The starting design was an antibody Fv directed at a DUF2007 domain-containing protein from a Deltaproteobacteria bacterium. Its structures and binding effects, like those of every variant, were predicted from modelled interfaces rather than measured. Residues are numbered sequentially along each chain, with binder positions marked heavy or light.

Target: MFETLEGVYATGDLFAIEVAKGVLESNGVFARIKEAGASPYPVSVVTGLADRILLTYPESAKRARELLRLAEEDGVLSGGSLLEG

Starting design: VH: DVQLQESGPSLVKPSQTLSLTCSVTGDPIGAKSLSWIRKFPGNRLEYMGYVLESGNTGYNPSLKSRISITRDTSKNQYYLDLNSVTTEDTATYYCANLFGDYWGQGTLVTVSA VL: DIVLTQSPATLSVTPGNSVSLSCRASQSVSKLLHWYQQKSHESPRLLIKFASFLASGIPSRFSGSGSGTDFTLSINSVETEDFGMYFCQQANETNFTFGGGTKLEIK

The Fv straddled a target helix. Heavy L52, S54 and N56 in CDR-H2 lay against target L14, heavy E53 paired with target K21, and heavy L98 and F99 in CDR-H3 covered target E18. Light F96 met target F15, light F50 spanned target V19, G22, V23 and V76, and CDR-L1 reached target D74 to V76. Each step was made on, and compared with, the best design so far, termed the reference.

## Step 1: Heavy 52 and 99

Heavy L52G/F99A likely disfavored complex formation, with a large predicted loss. Heavy L52 had rested on target L14 and E18, and heavy F99 on target E18 and V19. The variant had no reliable pose, plausibly because glycine and alanine left these surfaces uncovered.

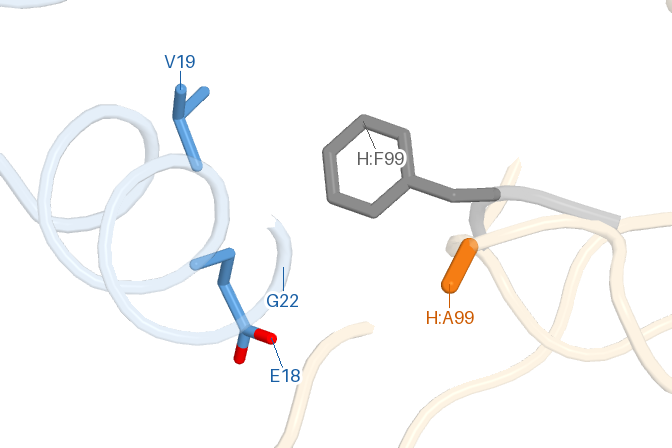
Heavy F99A overlaid on the earlier pose near target E18, V19 and G22, with the old side chain gray, the new one orange and target residues blue. Only one of the repeated predictions is pictured each time, with dashes for its possible hydrogen bonds; the text follows the consensus of the predictions, so the two can differ.

## Step 2: Heavy 54 and 99

Following heavy S54Q/F99L, the complex showed severely impaired predicted binding, and could not be modelled with confidence. Glutamine needs more room than the serine beside target L14, while leucine lacks the flat ring that had covered target E18 and V19. Either could have been responsible.

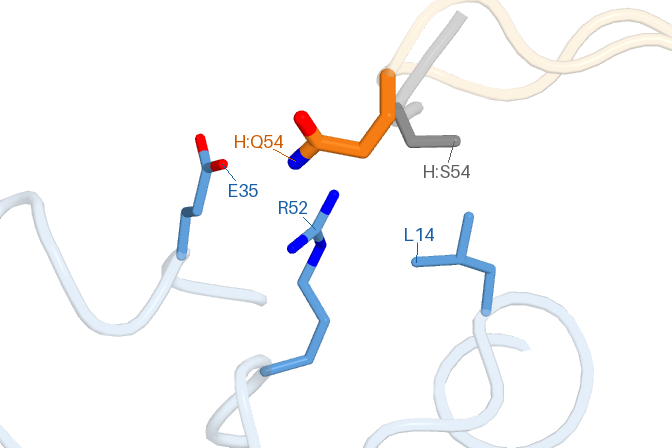
Heavy S54Q overlaid on the earlier pose near target L14, E35 and R52.

## Step 3: Heavy 99 and light 91

Heavy F99L with light A91Y appeared to impair predicted binding greatly. Light A91 in CDR-L3 had only grazed target F15, and a tyrosine may have crowded that space. No dependable pose emerged, and the repeated loss of the heavy F99 ring offered another explanation.

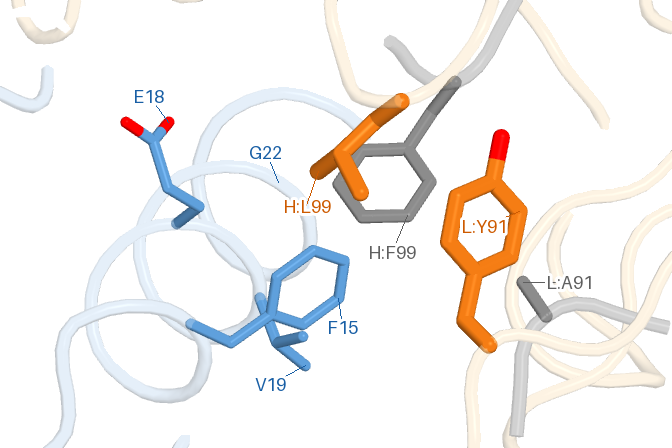
Heavy F99L and light A91Y with target F15, E18, V19 and G22.

## Step 4: Light 32 and 93

Computationally, the binder carrying light L32R/E93K bound more favorably than the reference, and replaced it. Light L32 had lain against target V19; the arginine instead rested on target V76 and hydrogen-bonded to its backbone. Light 93 went from no stable contact to brushing target F15. Both substitutions added positive charge, which may have suited this acidic target.

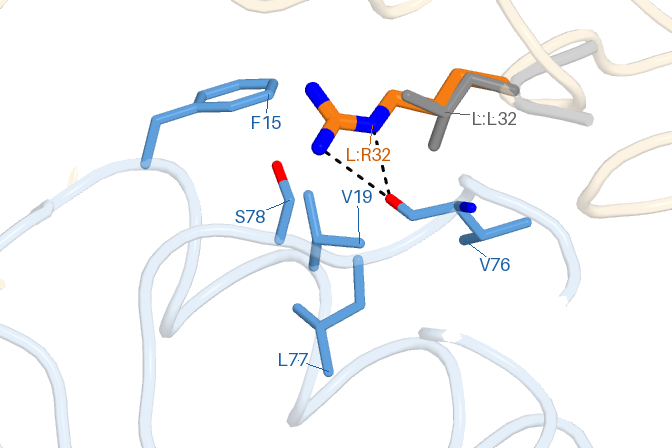
Light L32R with target F15, V19, V76, L77 and S78.

## Step 5: Heavy 34 and 53, light 95

The model suggested that heavy L34W/E53T with light N95S raised affinity, and all three were retained. Heavy E53 had formed a salt bridge with target K21 but sat close to the like-charged target E18. Threonine gave up the bridge, kept the backbone hydrogen bond to E18 and added another, plausibly replacing repulsion with a polar partner. Heavy 34 and light 95 made no lasting target contact in either form. Elsewhere, light R32 gained a hydrogen bond to the target G75 backbone, light K49 lost one to target S26, and heavy F99 eased off target E18.

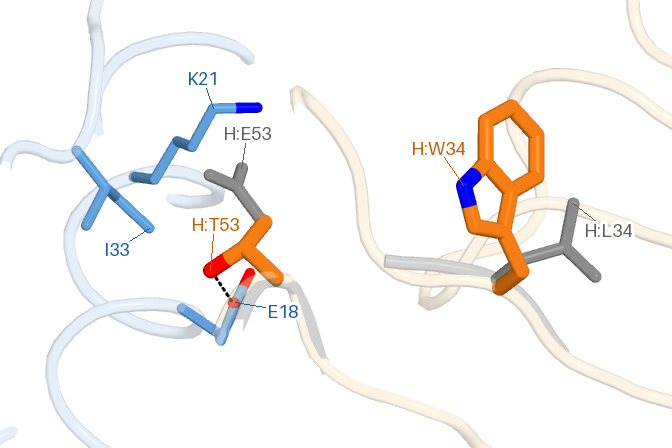
Heavy E53T and L34W with target E18, K21 and I33.

## Step 6: Light 49 and 50

The predicted grip of the light K49Q/F50E variant loosened sharply, leaving no credible pose. Framework residue light K49 had leaned on target S26, and light F50 in CDR-L2 had covered target V19, G22, V23 and V76. Burying a carboxylate against that nonpolar patch was probably costly, although it was not tested alone.

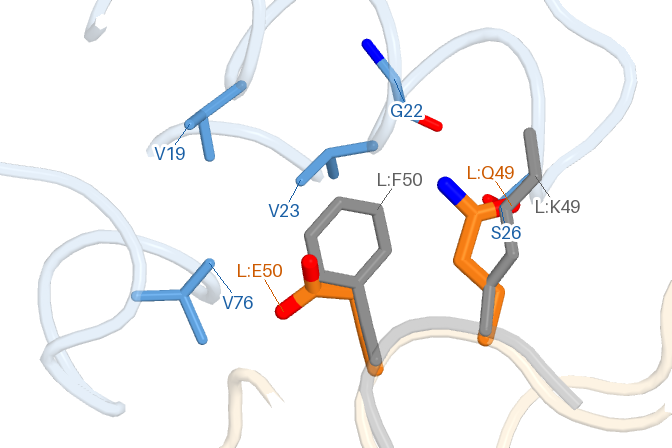
Light F50E and K49Q overlaid on the earlier pose near target V19, G22, V23, S26 and V76.

## Step 7: Heavy 31 and 56

Heavy A31D/N56V likely disfavored complex formation, according to the prediction. The aspartate, like the alanine, only skimmed target K21 and formed no salt bridge. Heavy N56 had packed against target L14, which the valine scarcely reached, so greater hydrophobicity brought no closer fit. Light K31 gained contact with target V76, without offsetting the loss.

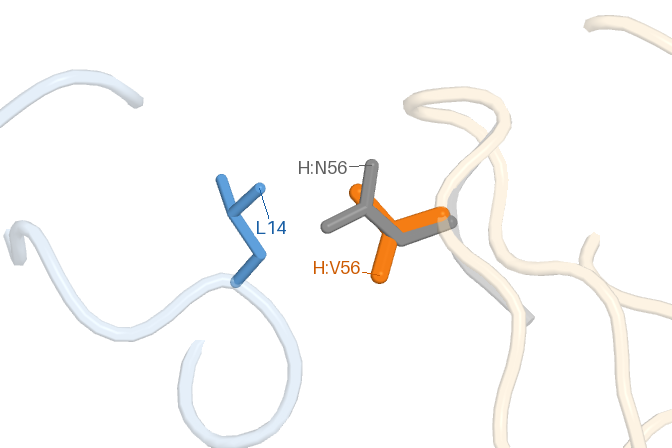
Heavy N56V with target L14.

## Step 8: Heavy 28 and 33, light 53

Following heavy P28S/S33A with light F53T, the complex showed improved predicted binding and became the reference. Heavy 28 remained off the interface, heavy 33 lost its hydrogen bond to target E18, and light 53 kept contact with target S26 but not N27. Threonine may suit that polar edge, and heavy T53 now packed against target E18, but the contacts did not clearly explain the gain.

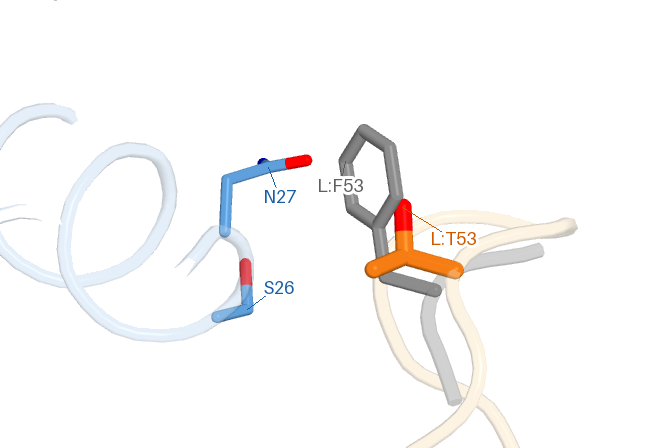
Light F53T with target S26 and N27.

## Step 9: Heavy 33 and light 53

Heavy A33H with light T53L appeared to weaken modelled binding drastically, and no pose was trustworthy. Heavy A33 had lain just within reach of target E18, where an imidazole may not have fitted. Leucine also removed the hydroxyl beside target S26, though the bulkier phenylalanine had earlier been accommodated there.

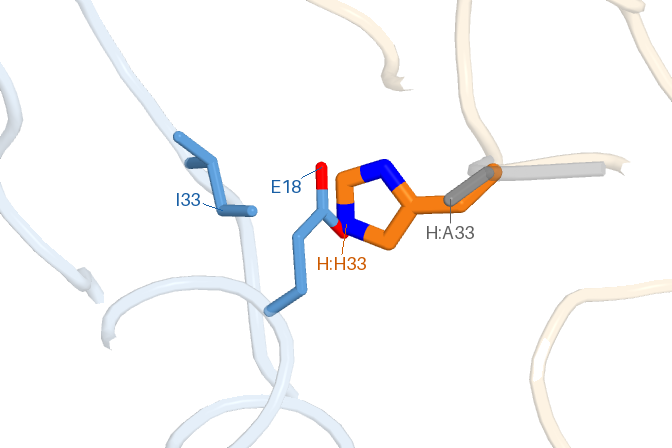
Heavy A33H overlaid on the earlier pose near target E18 and I33.

## Step 10: Heavy 32 and light 94

Computationally, the binder carrying heavy K32N and light T94D outperformed the reference, and both substitutions were kept. Heavy K32 in CDR-H1 had placed a positive charge near target K21, whereas asparagine accepted a hydrogen bond from it, a plausible source of the gain. Light 94 had no persistent target contact before or after. Heavy F99 gained packing against target G22, while heavy T53 lost its packing against target E18.

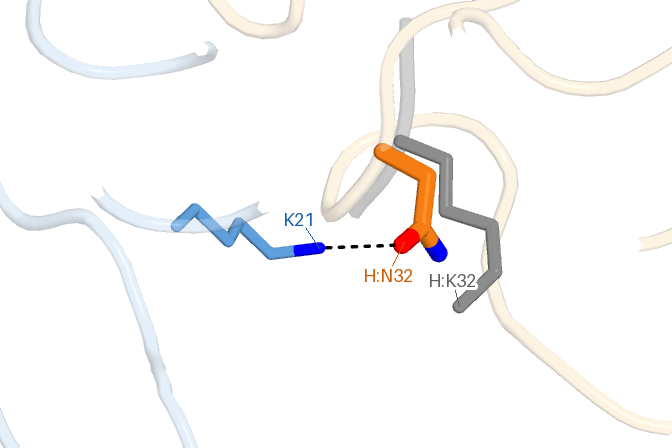
Heavy K32N with target K21.

## Step 11: Heavy 52 and 99, light 53

The model suggested that heavy L52I/F99L with light T53P left affinity far lower. Heavy L52 had spanned target L14, F15 and E18, but isoleucine held only L14. Leucine at heavy 99 kept target G22 while losing E18 and V19. The proline withdrew from target S26, and heavy S54 from target L14. Even conservative hydrophobic exchanges thus shed contacts, suggesting that shape mattered.

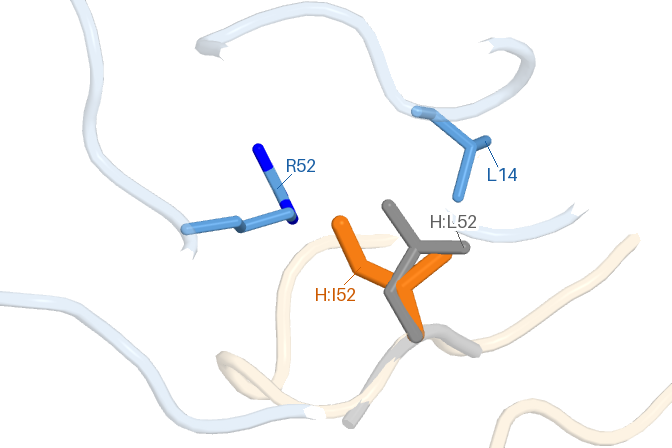
Heavy L52I with target L14 and R52, the old binder overlaid on the new pose.

## Step 12: Heavy 32 and 33, light 96

The computed grip of the variant with heavy N32T/A33G and light F96G slackened greatly. The shorter threonine lost the hydrogen bond to target K21, and light G96 abandoned target F15, on which the phenylalanine had rested. Heavy G33 gained a backbone hydrogen bond to target E18 and heavy T53 packed against it again, evidently too little to compensate.

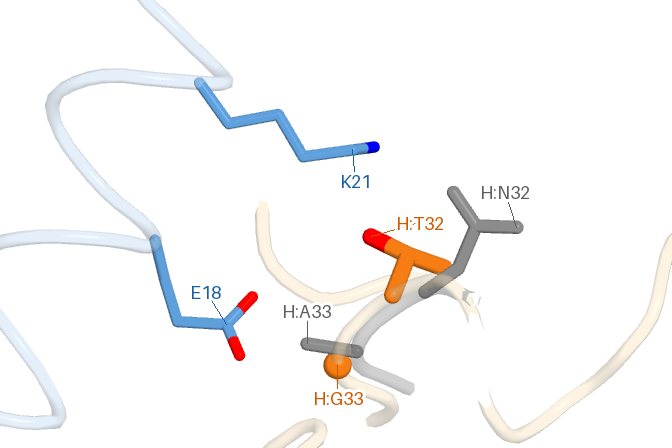
Heavy N32T and A33G with target E18 and K21.

## Step 13: Heavy 52 and light 93

Heavy L52Q with light K93I likely disfavored complex formation by a wide predicted margin. Glutamine retained target F15 and E18 but exchanged packing against L14 for a hydrogen bond to its backbone. In the reference, light K93 formed a salt bridge with target D13 and lay against F15; isoleucine lost the bridge and most of that contact. Both the nonpolar cover and the charge pair may have mattered.

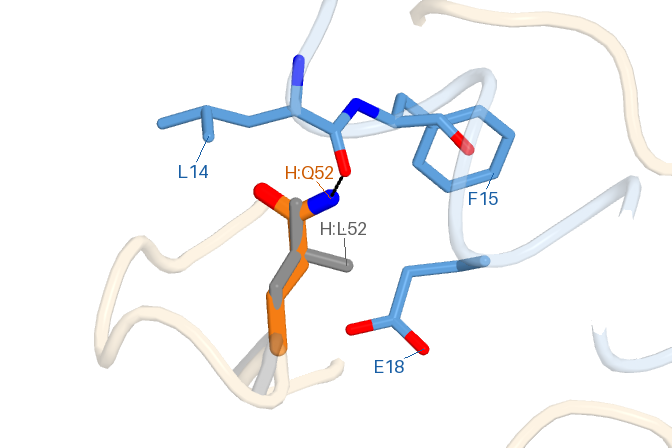
Heavy L52Q with target L14, F15 and E18.

## Step 14: Heavy 99 and light 50

Following heavy F99Y with light F50V, the complex showed much poorer predicted binding and no convincing pose. Both phenylalanines had covered target V19 and G22. The added hydroxyl may have lacked room against the helix, and valine was probably too short to span the patch extending to target V23 and V76.

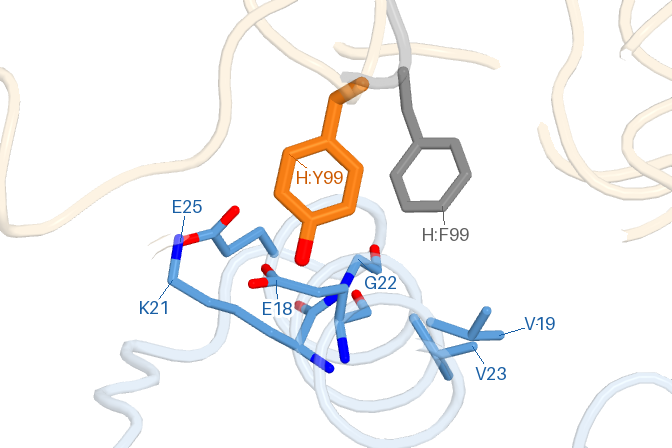
Heavy F99Y overlaid on the earlier pose near target E18, V19, K21, G22, V23 and E25.

## Step 15: Heavy 52 and light 91

Heavy L52F with light A91V appeared to impair binding in the model. Phenylalanine kept the leucine's contacts with target L14, F15 and E18, whereas light V91 lost the alanine's faint contact with target F15. Light S30 also stopped packing against target G75. These modest changes left the cause uncertain.

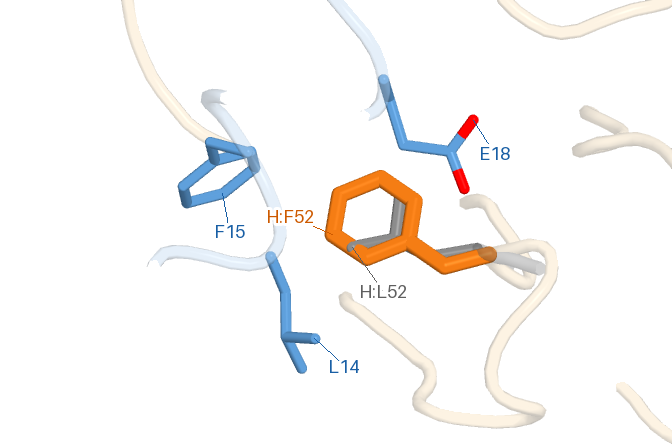
Heavy L52F with target L14, F15 and E18.

## Step 16: Heavy 98 and light 96

Computationally, the binder carrying heavy L98V and light F96P bound far less favorably than the reference, and could not be placed reliably. Valine shortened the side chain that had reached target E18. Proline removed the ring against target F15 and may also have distorted CDR-L3.

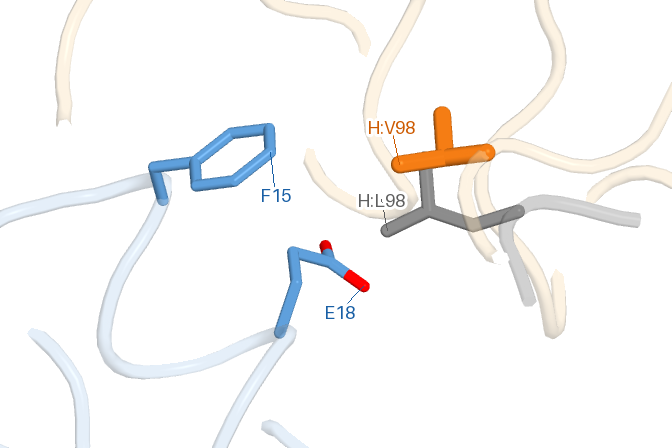
Heavy L98V with target F15 and E18.

## Step 17: Light 31, 32 and 93

The model suggested that light K31F/R32Y/K93H lowered affinity. Light F31 spread over target D74 to V76, and light H93 stayed against target F15, but the salt bridges to target D74 and D13 disappeared. Light Y32 reached target V19 and kept the hydrogen bond to the V76 backbone, while losing that to G75. Light S30 also released target G75, and heavy F99 left target G22. New contacts, including light K49 with target S26, apparently did not repay these losses.

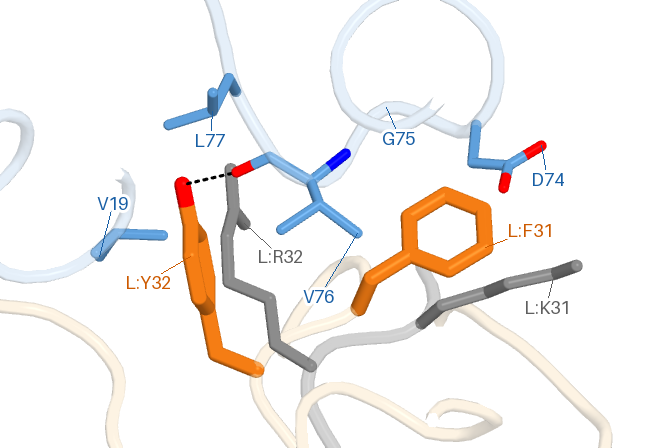
Light R32Y and K31F with target V19, D74, G75, V76 and L77.

## The resulting design

The best design came from step 10 and carried heavy P28S/K32N/S33A/L34W/E53T and light L32R/F53T/E93K/T94D/N95S. Its interface was modelled with confidence, and its predicted binding far exceeded that of the starting design.

Final design: VH: DVQLQESGPSLVKPSQTLSLTCSVTGDSIGANAWSWIRKFPGNRLEYMGYVLTSGNTGYNPSLKSRISITRDTSKNQYYLDLNSVTTEDTATYYCANLFGDYWGQGTLVTVSA VL: DIVLTQSPATLSVTPGNSVSLSCRASQSVSKRLHWYQQKSHESPRLLIKFASTLASGIPSRFSGSGSGTDFTLSINSVETEDFGMYFCQQANKDSFTFGGGTKLEIK

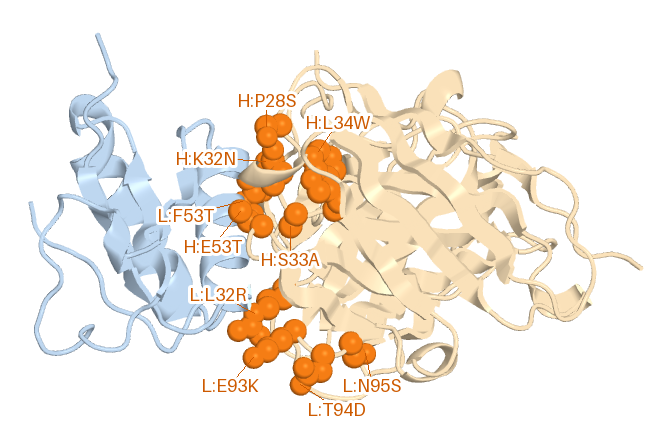
The final complex, with the target pale blue, the binder pale orange and side chains differing from the start as orange spheres.

Because substitutions were always combined, individual preferences remained inferences. The predictions favored a closely fitted hydrophobic center: phenylalanine at heavy 99 and light 50 over target V19 and G22, phenylalanine at light 96 against target F15, and leucine at heavy 52 and 98 against target L14 and E18. Around it, they favored neutral hydrogen-bonding residues at heavy 53 and 32, facing target E18 and K21, and threonine at light 53 beside target S26. Basic residues suited the flanks, with lysines at light 31 and 93 pairing with target D74 and D13, and arginine at light 32 binding the backbone of target G75 and V76.

The predictions argued against shrinking, reshaping or charging the central hydrophobic residues, enlarging heavy 33 or light 91, placing like charges beside target E18 or K21, and trading the flanking salt bridges for nonpolar contact.